The binder covered a largely helical face of an IrrE N-terminal-like domain-containing protein from Enterococcus faecalis, where exposed hydrophobic side chains lay between acidic patches. All structures and binding effects described here were computed, and none was measured.

Target sequence: MWSKIQRLIDELGVTIIERDELDTDGHYIAELNTIVLRSTLDEIGKICTLLHELGHACQHQHNYELYRITFALHSKMEYQADYYMIEQLLDSYMNLADLKPIEVNYVKFLDDMDLDYSHIETVKKILSDLIQPAI

Starting binder, a 69-residue minibinder: QLSELEEKYEEMVEKYENGELKSDKDIFRFVILQYAYMMSSGGSFPDEEEYEKIIEEMRDYAKEYLELN

Folding the sequences together gives this model.
Amino acid sequence: MWSKIQRLIDELGVTIIERDELDTDGHYIAELNTIVLRSTLDEIGKICTLLHELGHACQHQHNYELYRITFALHSKMEYQADYYMIEQLLDSYMNLADLKPIEVNYVKFLDDMDLDYSHIETVKKILSDLIQPAI
Amino acid sequence: QLSELEEKYEEMVEKYENGELKSDKDIFRFVILQYAYMMSSGGSFPDEEEYEKIIEEMRDYAKEYLELN
């Protein structure tokens, strides 16, 4: 992951700096070709924010090839973050209510947790892996 | 990973303190988030008996909610 991100930084010629006092998690300054990150972000937060801001750098430089790569990496990181969150919520949901994975209603779970229905395939995958663990 | 779950939990704590958690569904979500945060933090609790009592109360509430809804 980091080697791919460093390659993007190098090819775009972007400077990375960290600051404690930011209104946002990060910001791309086009005039300076510089990304500023909040120094208090955890490692995953830094990666997600950095990829988001690298997308802005790609757009500013009209580099559509790198934009596609940056967007794919950012989407992967966001999917992994969402997957982890939903996995923890499902585990809590089942453990507190003594539900087996097969007893969980996908749509009801998403409604109960106020999660977008776009997560339904993630919920299905997590539950199916618990019912029939990978061989 | 923890930051996204922690962020959602902190948002619900703020709503709870502001009296904005009004429905049984809102409280249920808060209970689920609180449990997830407690399990994910891996933190030590100074009083194991109090910890277990809190977990039991959360279980009782979650089961009642799902039975009625």
């Amino acid at each position: 992951m980091w080697s791919k991100i460093q390659r993007l930084i190098d090819e775009l010629g972007v400077t990375i700096i960290e600051r404690d006092e930011l209104d946002t998690d990060g910001h791309y300054i086009a005039e300076l070709n510089t990304i500023v990150l909040r120094s208090t972000l955890d490692e995953i937060g830094k990666i997600c924010t950095l990829l988001h801001e690298l997308g802005h750098a790609c757009q500013h430089q009209h580099n559509y090839e790198l934009y596609r790569i940056t967007f794919a990496l950012h989407s992967k990181m966001e999917y992994q973050a969402d997957y982890y969150m939903i996995e923890q919520l499902l585990d809590s949901y089942m453990n507190l209510a003594d539900l087996k994975p097969i007893e969980v209603n996908y749509v009801k779970f998403l409604d109960d947790m106020d999660l977008d229905y776009s997560h339904i395939e993630t919920v299905k995958k997590i539950l199916s892996d618990l019912i029939q663990p990978a061989i | 990973q923890l930051s996204e779950l922690e962020e959602k939990y902190e948002e619900m704590v703020e709503k709870y303190e502001n009296g904005e958690l009004k429905s049984d569904k809102d409280i249920f979500r808060f209970v689920i988030l609180q449990y997830a945060y407690m399990m994910s933090s891996g933190g030590s609790f100074p009083d194991e008996e109090e910890y277990e009592k809190i977990i039991e109360e959360m279980r009782d509430y979650a089961k009642e909610y799902l039975e009625l809804n």

Binder helix 1 lay against target Ala81, Met85 and Leu89, helix 2 against Ser92, Tyr93 and Met113, and helix 3 against Leu96 and Ala97. Each candidate was made from the best design so far and compared with it. Substitutions always refer to the binder.

## Candidate 1

Gln1→Met/Glu57→Lys left predicted binding about the same. At the binder's N-terminus, methionine rested on target Tyr84 as glutamine had, and position 57 in helix 3 had no stable target contact with either charge. The starting design was retained.

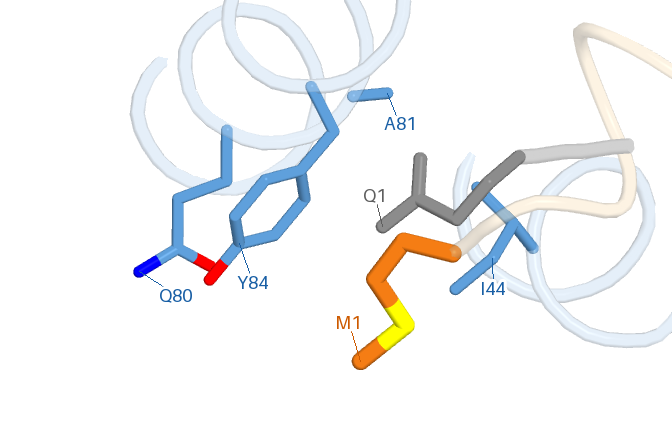
Gln1→Met near target Ile44, Ala81 and Tyr84, with the old side chain in gray, the new one in orange and target residues in blue. In every panel, a dashed line is a polar contact in that particular model; the description keeps to bonds found in a majority of the models.

## Candidate 2

With Glu4→Leu/Lys8→Phe in helix 1, computed binding hardly moved. Leu4 removed a negative charge near target Asp82 and still touched Ala81, but both positions lost contact with Met85. Relief of repulsion may have been offset by poorer packing, and neither substitution was kept.

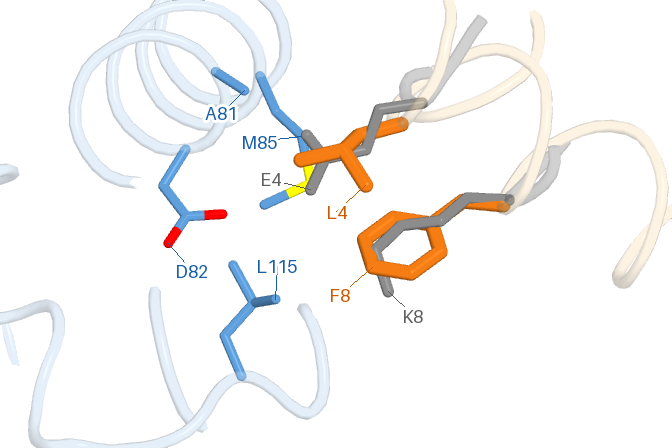
Glu4→Leu/Lys8→Phe with target Ala81, Asp82, Met85 and Leu115.

## Candidate 3

Ala62→Asp was predicted to weaken binding greatly and was discarded. The helix 3 alanine had sat against target Leu96, whereas the variant could not be docked with confidence. Pressing a larger, charged group against leucine was probably costly.

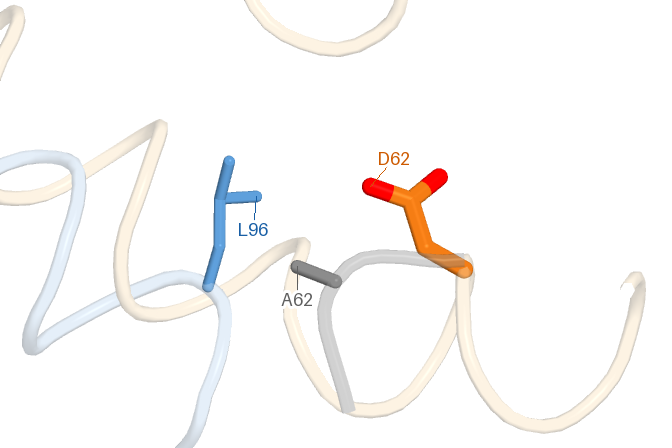
Ala62→Asp overlaid on the earlier design's pose, beside target Leu96.

## Candidate 4

Gln1→Ser gave a better predicted binder, which became the best design so far. Residue 1 left target Tyr84, settled against Ile44 and formed a main-chain hydrogen bond with Ala81, while binder Leu5 gained contact with Met85. The short side chain plausibly let the terminal backbone approach the target more closely.

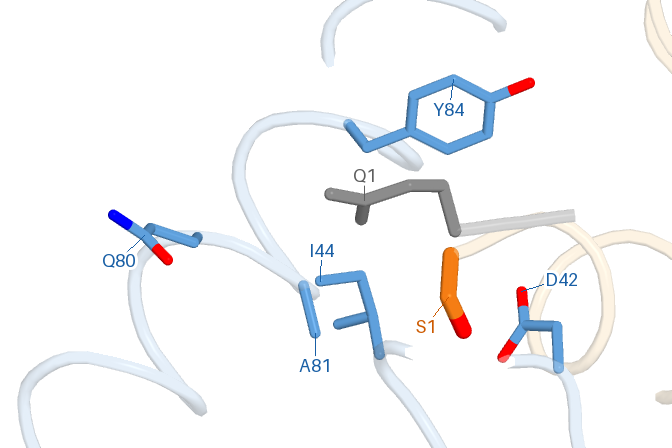
Gln1→Ser with target Asp42, Ile44, Ala81 and Tyr84.

## Candidate 5

Computed binding went up with Glu4→Lys/Met58→Gly, and both were carried forward. Glu4 had faced the like charges of target Glu78 and Asp82; lysine formed salt bridges with them and still lay against Ala81 and Met85. Position 58 in helix 3 only grazed target Leu96 before and after. The charge reversal was the likelier cause, although it was not tested alone.

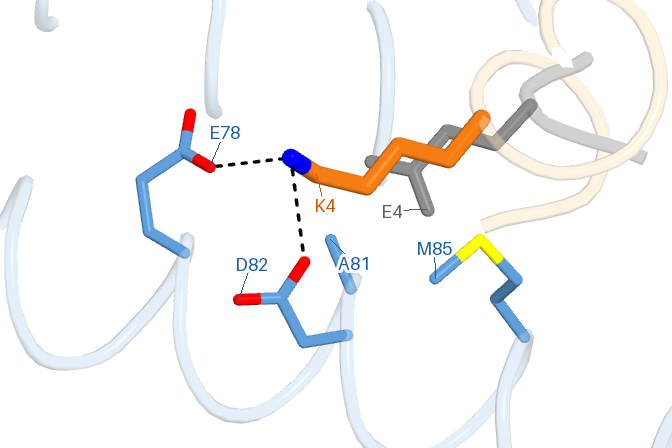
Glu4→Lys with target Glu78, Ala81, Asp82 and Met85.

## Candidate 6

Lys63→Phe made a much poorer predicted binder and was rejected. The helix 3 lysine had leaned on target Ala97, but the ring found no lasting partner. Binder Arg59 also lost its hydrogen bond to Asn95, and Leu66 its contact with Tyr93, suggesting that the disturbance spread along the helix.

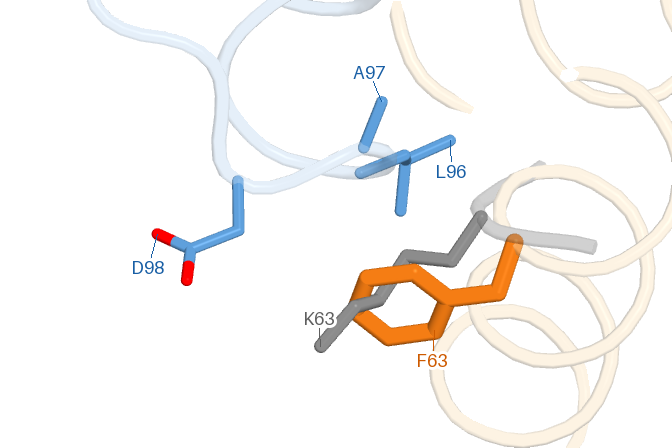
Lys63→Phe with target Leu96, Ala97 and Asp98.

## Candidate 7

Phe28→Leu/Ile32→Val lowered computed binding and was not kept. Both substitutions shrank hydrophobic side chains in helix 2: Leu28 no longer reached target Tyr93, and Val32 fell short of Leu96 while retaining Ser92, Tyr93 and Met113. Binder Tyr65 also stopped packing against Asp112. Thinner coverage of this patch could explain the decline, though the pair did not show which substitution mattered.

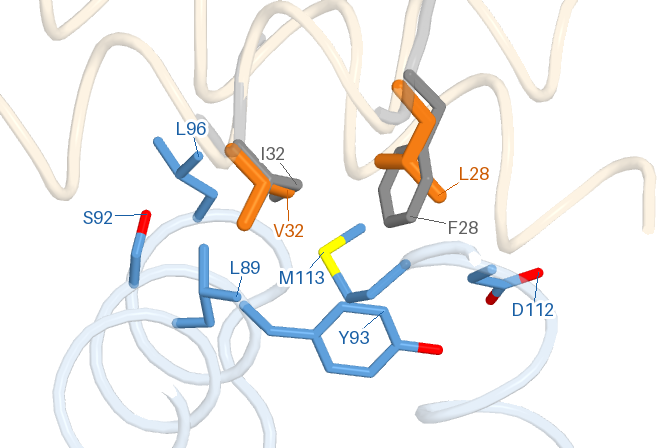
Phe28→Leu/Ile32→Val with target Ser92, Tyr93, Leu96, Asp112 and Met113.

## Candidate 8

Ser1→Met/Leu66→Phe was predicted to weaken binding, so it was set aside. Methionine reached target Gln80 and Tyr84 but gave up the main-chain hydrogen bond with Ala81. Binder Ser3 lost its hydrogen bond to Asp42, and Lys25 its salt bridge to Asp111. In helix 3, Phe66 added contacts with target Leu99 and Lys108, but touching more residues brought no net benefit.

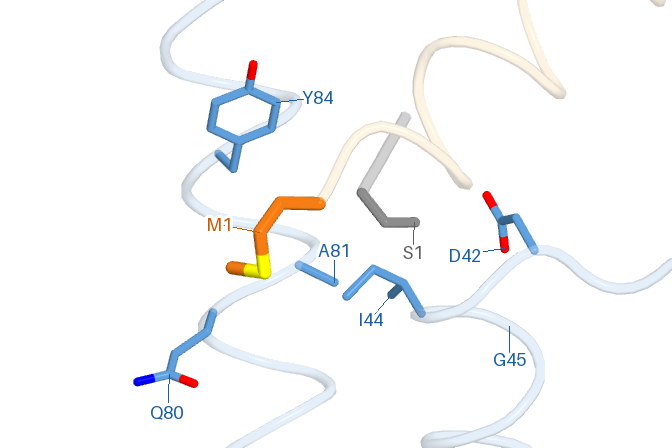
Ser1→Met with target Asp42, Ile44, Gln80, Ala81 and Tyr84.

## Candidate 9

Computed binding went down with Lys4→His/Leu66→Phe, which was dropped. Histidine, usually uncharged, touched target Cys48 and hydrogen-bonded to Glu78, but the salt bridges to Glu78 and Asp82 were gone. This was consistent with a preference for positive charge here. Phe66, which again reached target Leu99 and Lys108, was shared with candidate 8 and may have contributed to both declines.

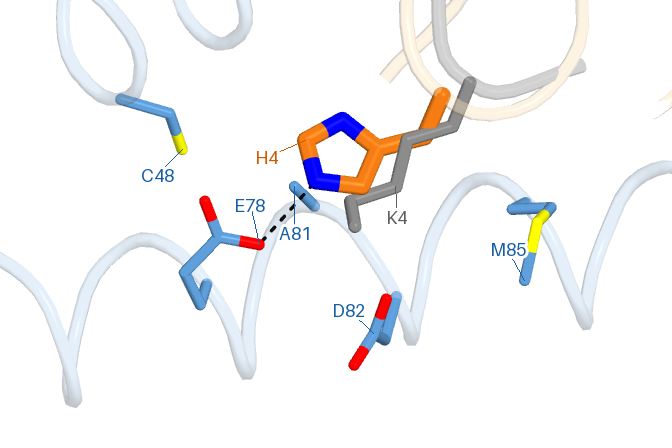
Lys4→His with target Cys48, Glu78, Ala81, Asp82 and Met85.

## Candidate 10

Leu5→Tyr sharply reduced computed binding, and leucine was retained. Tyrosine still met target Met85 and Leu89 but lost Gln88, and binder Ser1 came away from Ile44 and Ala81 altogether. The bulky ring probably levered the start of helix 1 off the surface.

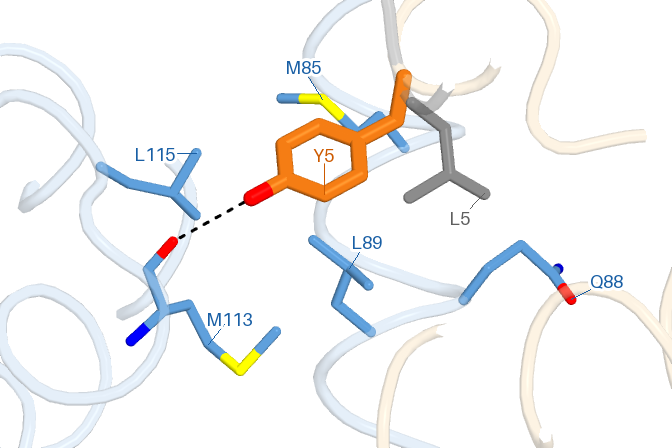
Leu5→Tyr with target Met85, Gln88 and Leu89.

## Candidate 11

Val31→Phe/Tyr35→Arg, both in helix 2, was predicted to strengthen binding and became the best design so far. Arginine preserved the tyrosine's packing against target Ser92, Asn95 and Leu96, adding a salt bridge to Asp91 and a hydrogen bond to Asn95. Phe31 only brushed the target, and helix 1 lost some packing. A long side chain with a charged tip seemed well suited to position 35, although its effect was not isolated.

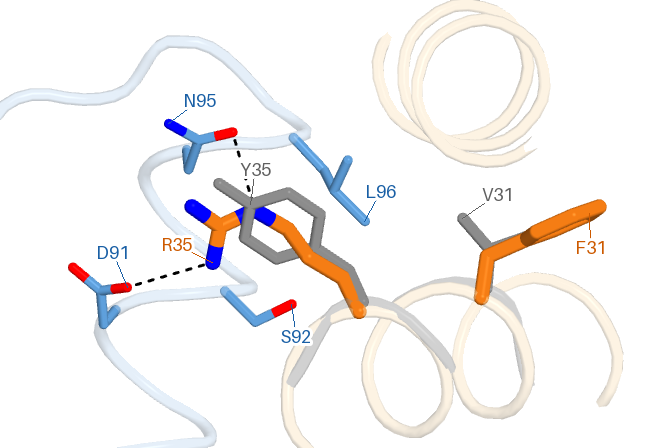
Val31→Phe/Tyr35→Arg with target Asp91, Ser92, Asn95 and Leu96.

## Candidate 12

Lys8→Arg/Phe31→Leu/Leu33→Val/Ala36→Val produced a far poorer predicted binder and was rejected. Arg8 traded target Met85 for a hydrogen bond to the Met113 backbone, and Leu31 remained peripheral. Val33 almost lost target Leu89, while Val36 put more bulk against Gln88 and Leu89, and binder Ser40 lost its hydrogen bond to Gln88. The β-branched valines may have fitted helix 2 poorly, but no single substitution could be blamed.

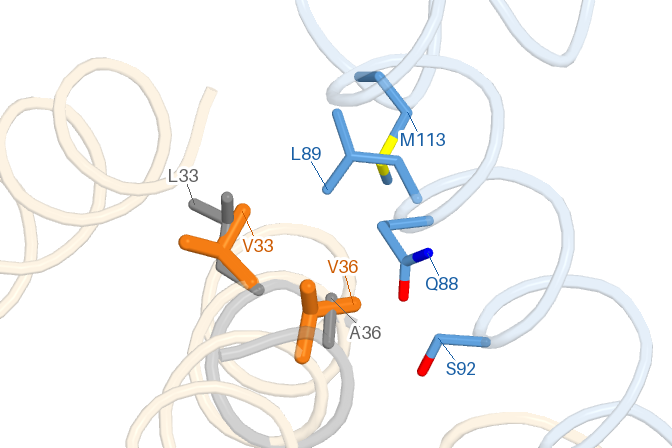
Leu33→Val/Ala36→Val with target Gln88, Leu89, Ser92 and Met113.

## Candidate 13

Computed binding rose with Glu7→Lys/Lys8→Leu/Ile32→Val/Ser40→Thr, and all four were carried forward. In helix 1, Lys7 turned repulsion from target Asp25 into a salt bridge, despite lying near Arg38, and Leu8 offered Met85 a wholly nonpolar neighbor. Val32 this time kept the isoleucine's contacts, including target Leu96. In the loop after helix 2, Thr40 packed against target Gln88 in place of the serine's hydrogen bond. The charge reversal was a plausible contributor, but the gain belonged to the group.

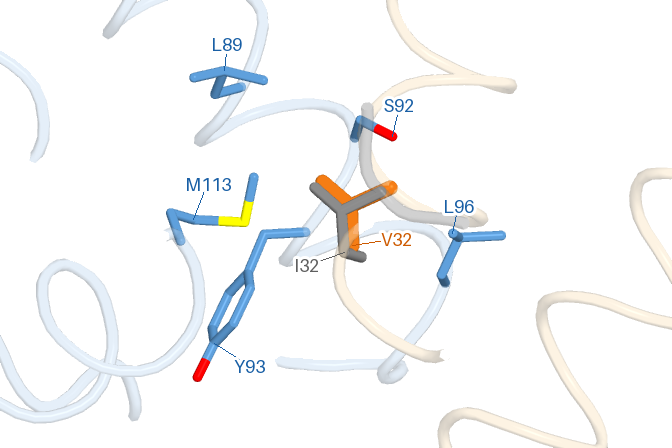
Ile32→Val with target Leu89, Ser92, Tyr93, Leu96 and Met113.

## Candidate 14

Arg59→Trp/Ala62→Val was predicted to weaken binding severely and was discarded. Both original residues had touched target Leu96, and Arg59 had hydrogen-bonded to Asn95. No reliable complex emerged for the variant. Together with candidate 3, this suggested little room beyond alanine at position 62, although replacing the arginine could also have been responsible.

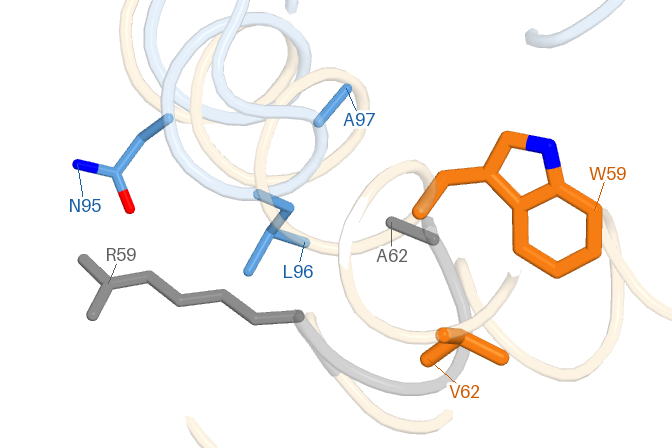
Arg59→Trp/Ala62→Val overlaid on the earlier design's pose, with target Asn95, Leu96 and Ala97.

## Candidate 15

With Leu5→Tyr/Val32→Thr, computed binding fell steeply, and neither was kept. The binder's placement became uncertain, so new contacts could not be assigned. Threonine would bring a hydroxyl into the largely nonpolar site formed by target Tyr93, Leu96 and Met113, but Tyr5 had already caused a large predicted loss alone and might have sufficed.

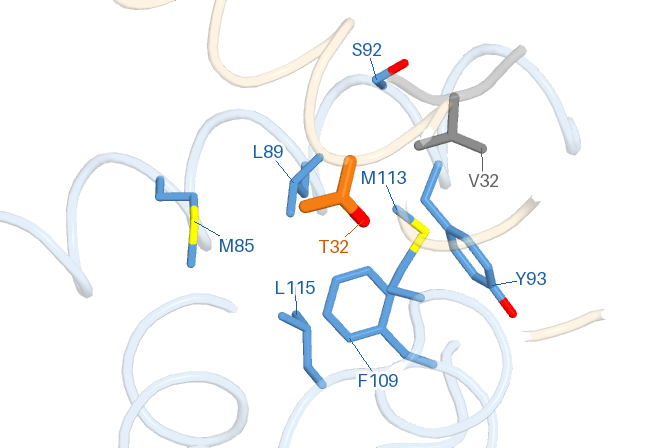
Val32→Thr overlaid on the earlier design's pose, with target Leu89, Ser92, Tyr93 and Met113.

## Candidate 16

Arg29→Tyr/Tyr65→Glu was a much poorer predicted binder, with no dependable binding geometry, and was dropped. Arg29 in helix 2 had lain against target Met113 and Asp114, and Tyr65 in helix 3 had packed against and hydrogen-bonded to Asp112. Removing a positive charge and adding a negative one beside these aspartates was probably unfavorable.

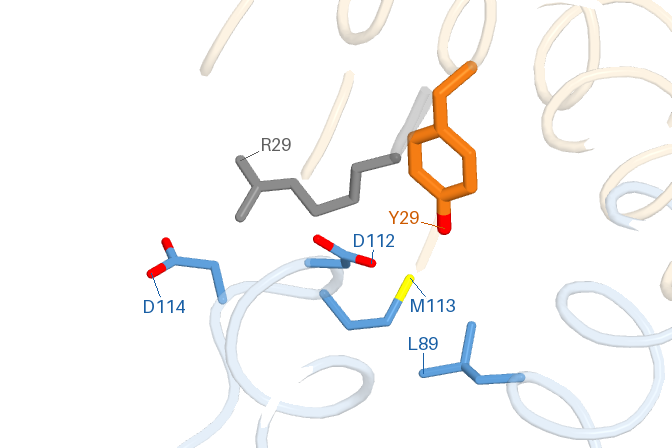
Arg29→Tyr overlaid on the earlier design's pose, with target Asp112, Met113 and Asp114.

## Candidate 17

Lys25→Asn caused a large drop in computed binding and was rejected. The helix 2 lysine had rested on target Asp112, and the variant could not be positioned confidently. That modest contact did not explain so large an effect, though attraction to the acidic cluster of Asp111, Asp112 and Asp114 may have mattered.

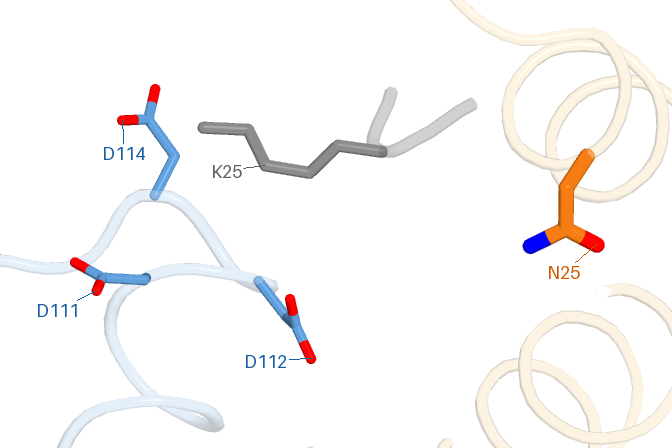
Lys25→Asn overlaid on the earlier design's pose, with target Asp111, Asp112 and Asp114.

## Candidate 18

Ser1→Tyr/Phe31→Ile was predicted to weaken binding and was not adopted. Tyrosine touched target Ile44, Gly45 and Ala81, and Ile31 made firmer contact with Leu96, but the main-chain hydrogen bond to Ala81 disappeared. As in candidate 8, a large first residue seemed to hinder that bond, though it was again not changed alone.

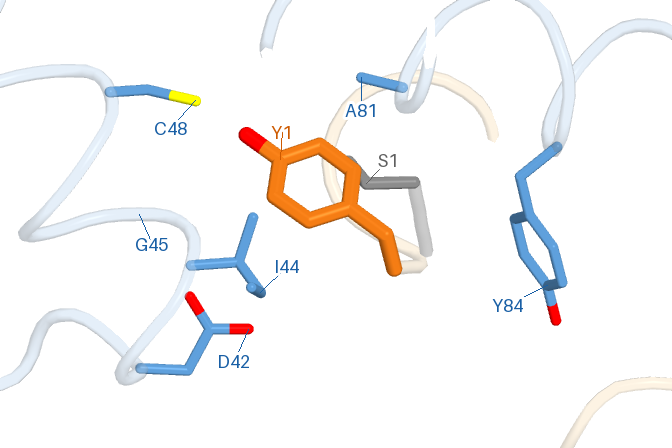
Ser1→Tyr with target Asp42, Ile44, Gly45 and Ala81.

## Candidate 19

Computed binding went down with Lys7→Leu/Phe28→Leu, and both were rejected. Leu7 lost the salt bridge to target Asp25 and found no steady replacement. Leu28 gained target Met113 but lost Tyr93, as it had in candidate 7. Either loss could have accounted for the decline.

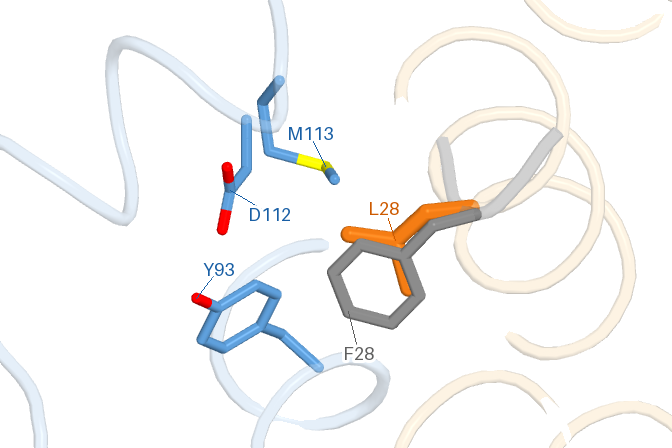
Phe28→Leu with target Tyr93, Asp112 and Met113.

## What the predictions favored

The best design overall was candidate 13, a far better predicted binder than the starting design, with a confidently modelled interface. It carried Gln1→Ser/Glu4→Lys/Glu7→Lys/Lys8→Leu/Val31→Phe/Ile32→Val/Tyr35→Arg/Ser40→Thr/Met58→Gly.

Final binder sequence: SLSKLEKLYEEMVEKYENGELKSDKDIFRFFVLQRAYMMTSGGSFPDEEEYEKIIEEGRDYAKEYLELN

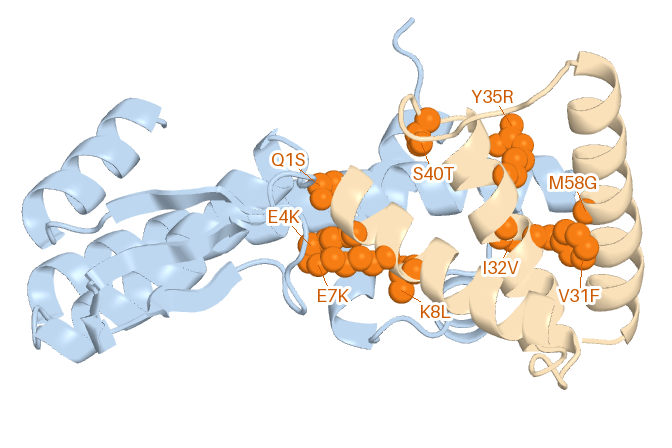
The whole final complex, with the target in pale blue, the binder in pale orange and side chains that differ from the start as orange spheres.

The predictions favored positive charge facing the target's acidic patches: binder Lys4 at Glu78 and Asp82, Lys7 at Asp25, Arg35 at Asp91, and Lys25 and Arg29 near Asp112 and Asp114. Between these patches they favored closely fitted nonpolar side chains, with binder Leu5 and Leu33 on target Leu89, Leu8 on Met85, Phe28 on Tyr93, valine or isoleucine at position 32, and Ala62 on Leu96. At the edges, the preferred design had a small Ser1 whose backbone bonded to target Ala81, and hydrogen bonds from Arg59 to Asn95 and from Tyr65 to Asp112.

Many of these preferences were inferred from combined substitutions. The clearest changes to avoid, each predicted to be very damaging alone, were tyrosine at binder position 5, asparagine at 25, aspartate at 62 and phenylalanine at 63. More tentatively, the predictions argued against bulk at positions 1 and 66, a smaller side chain at 28, and acidic residues facing the target's own.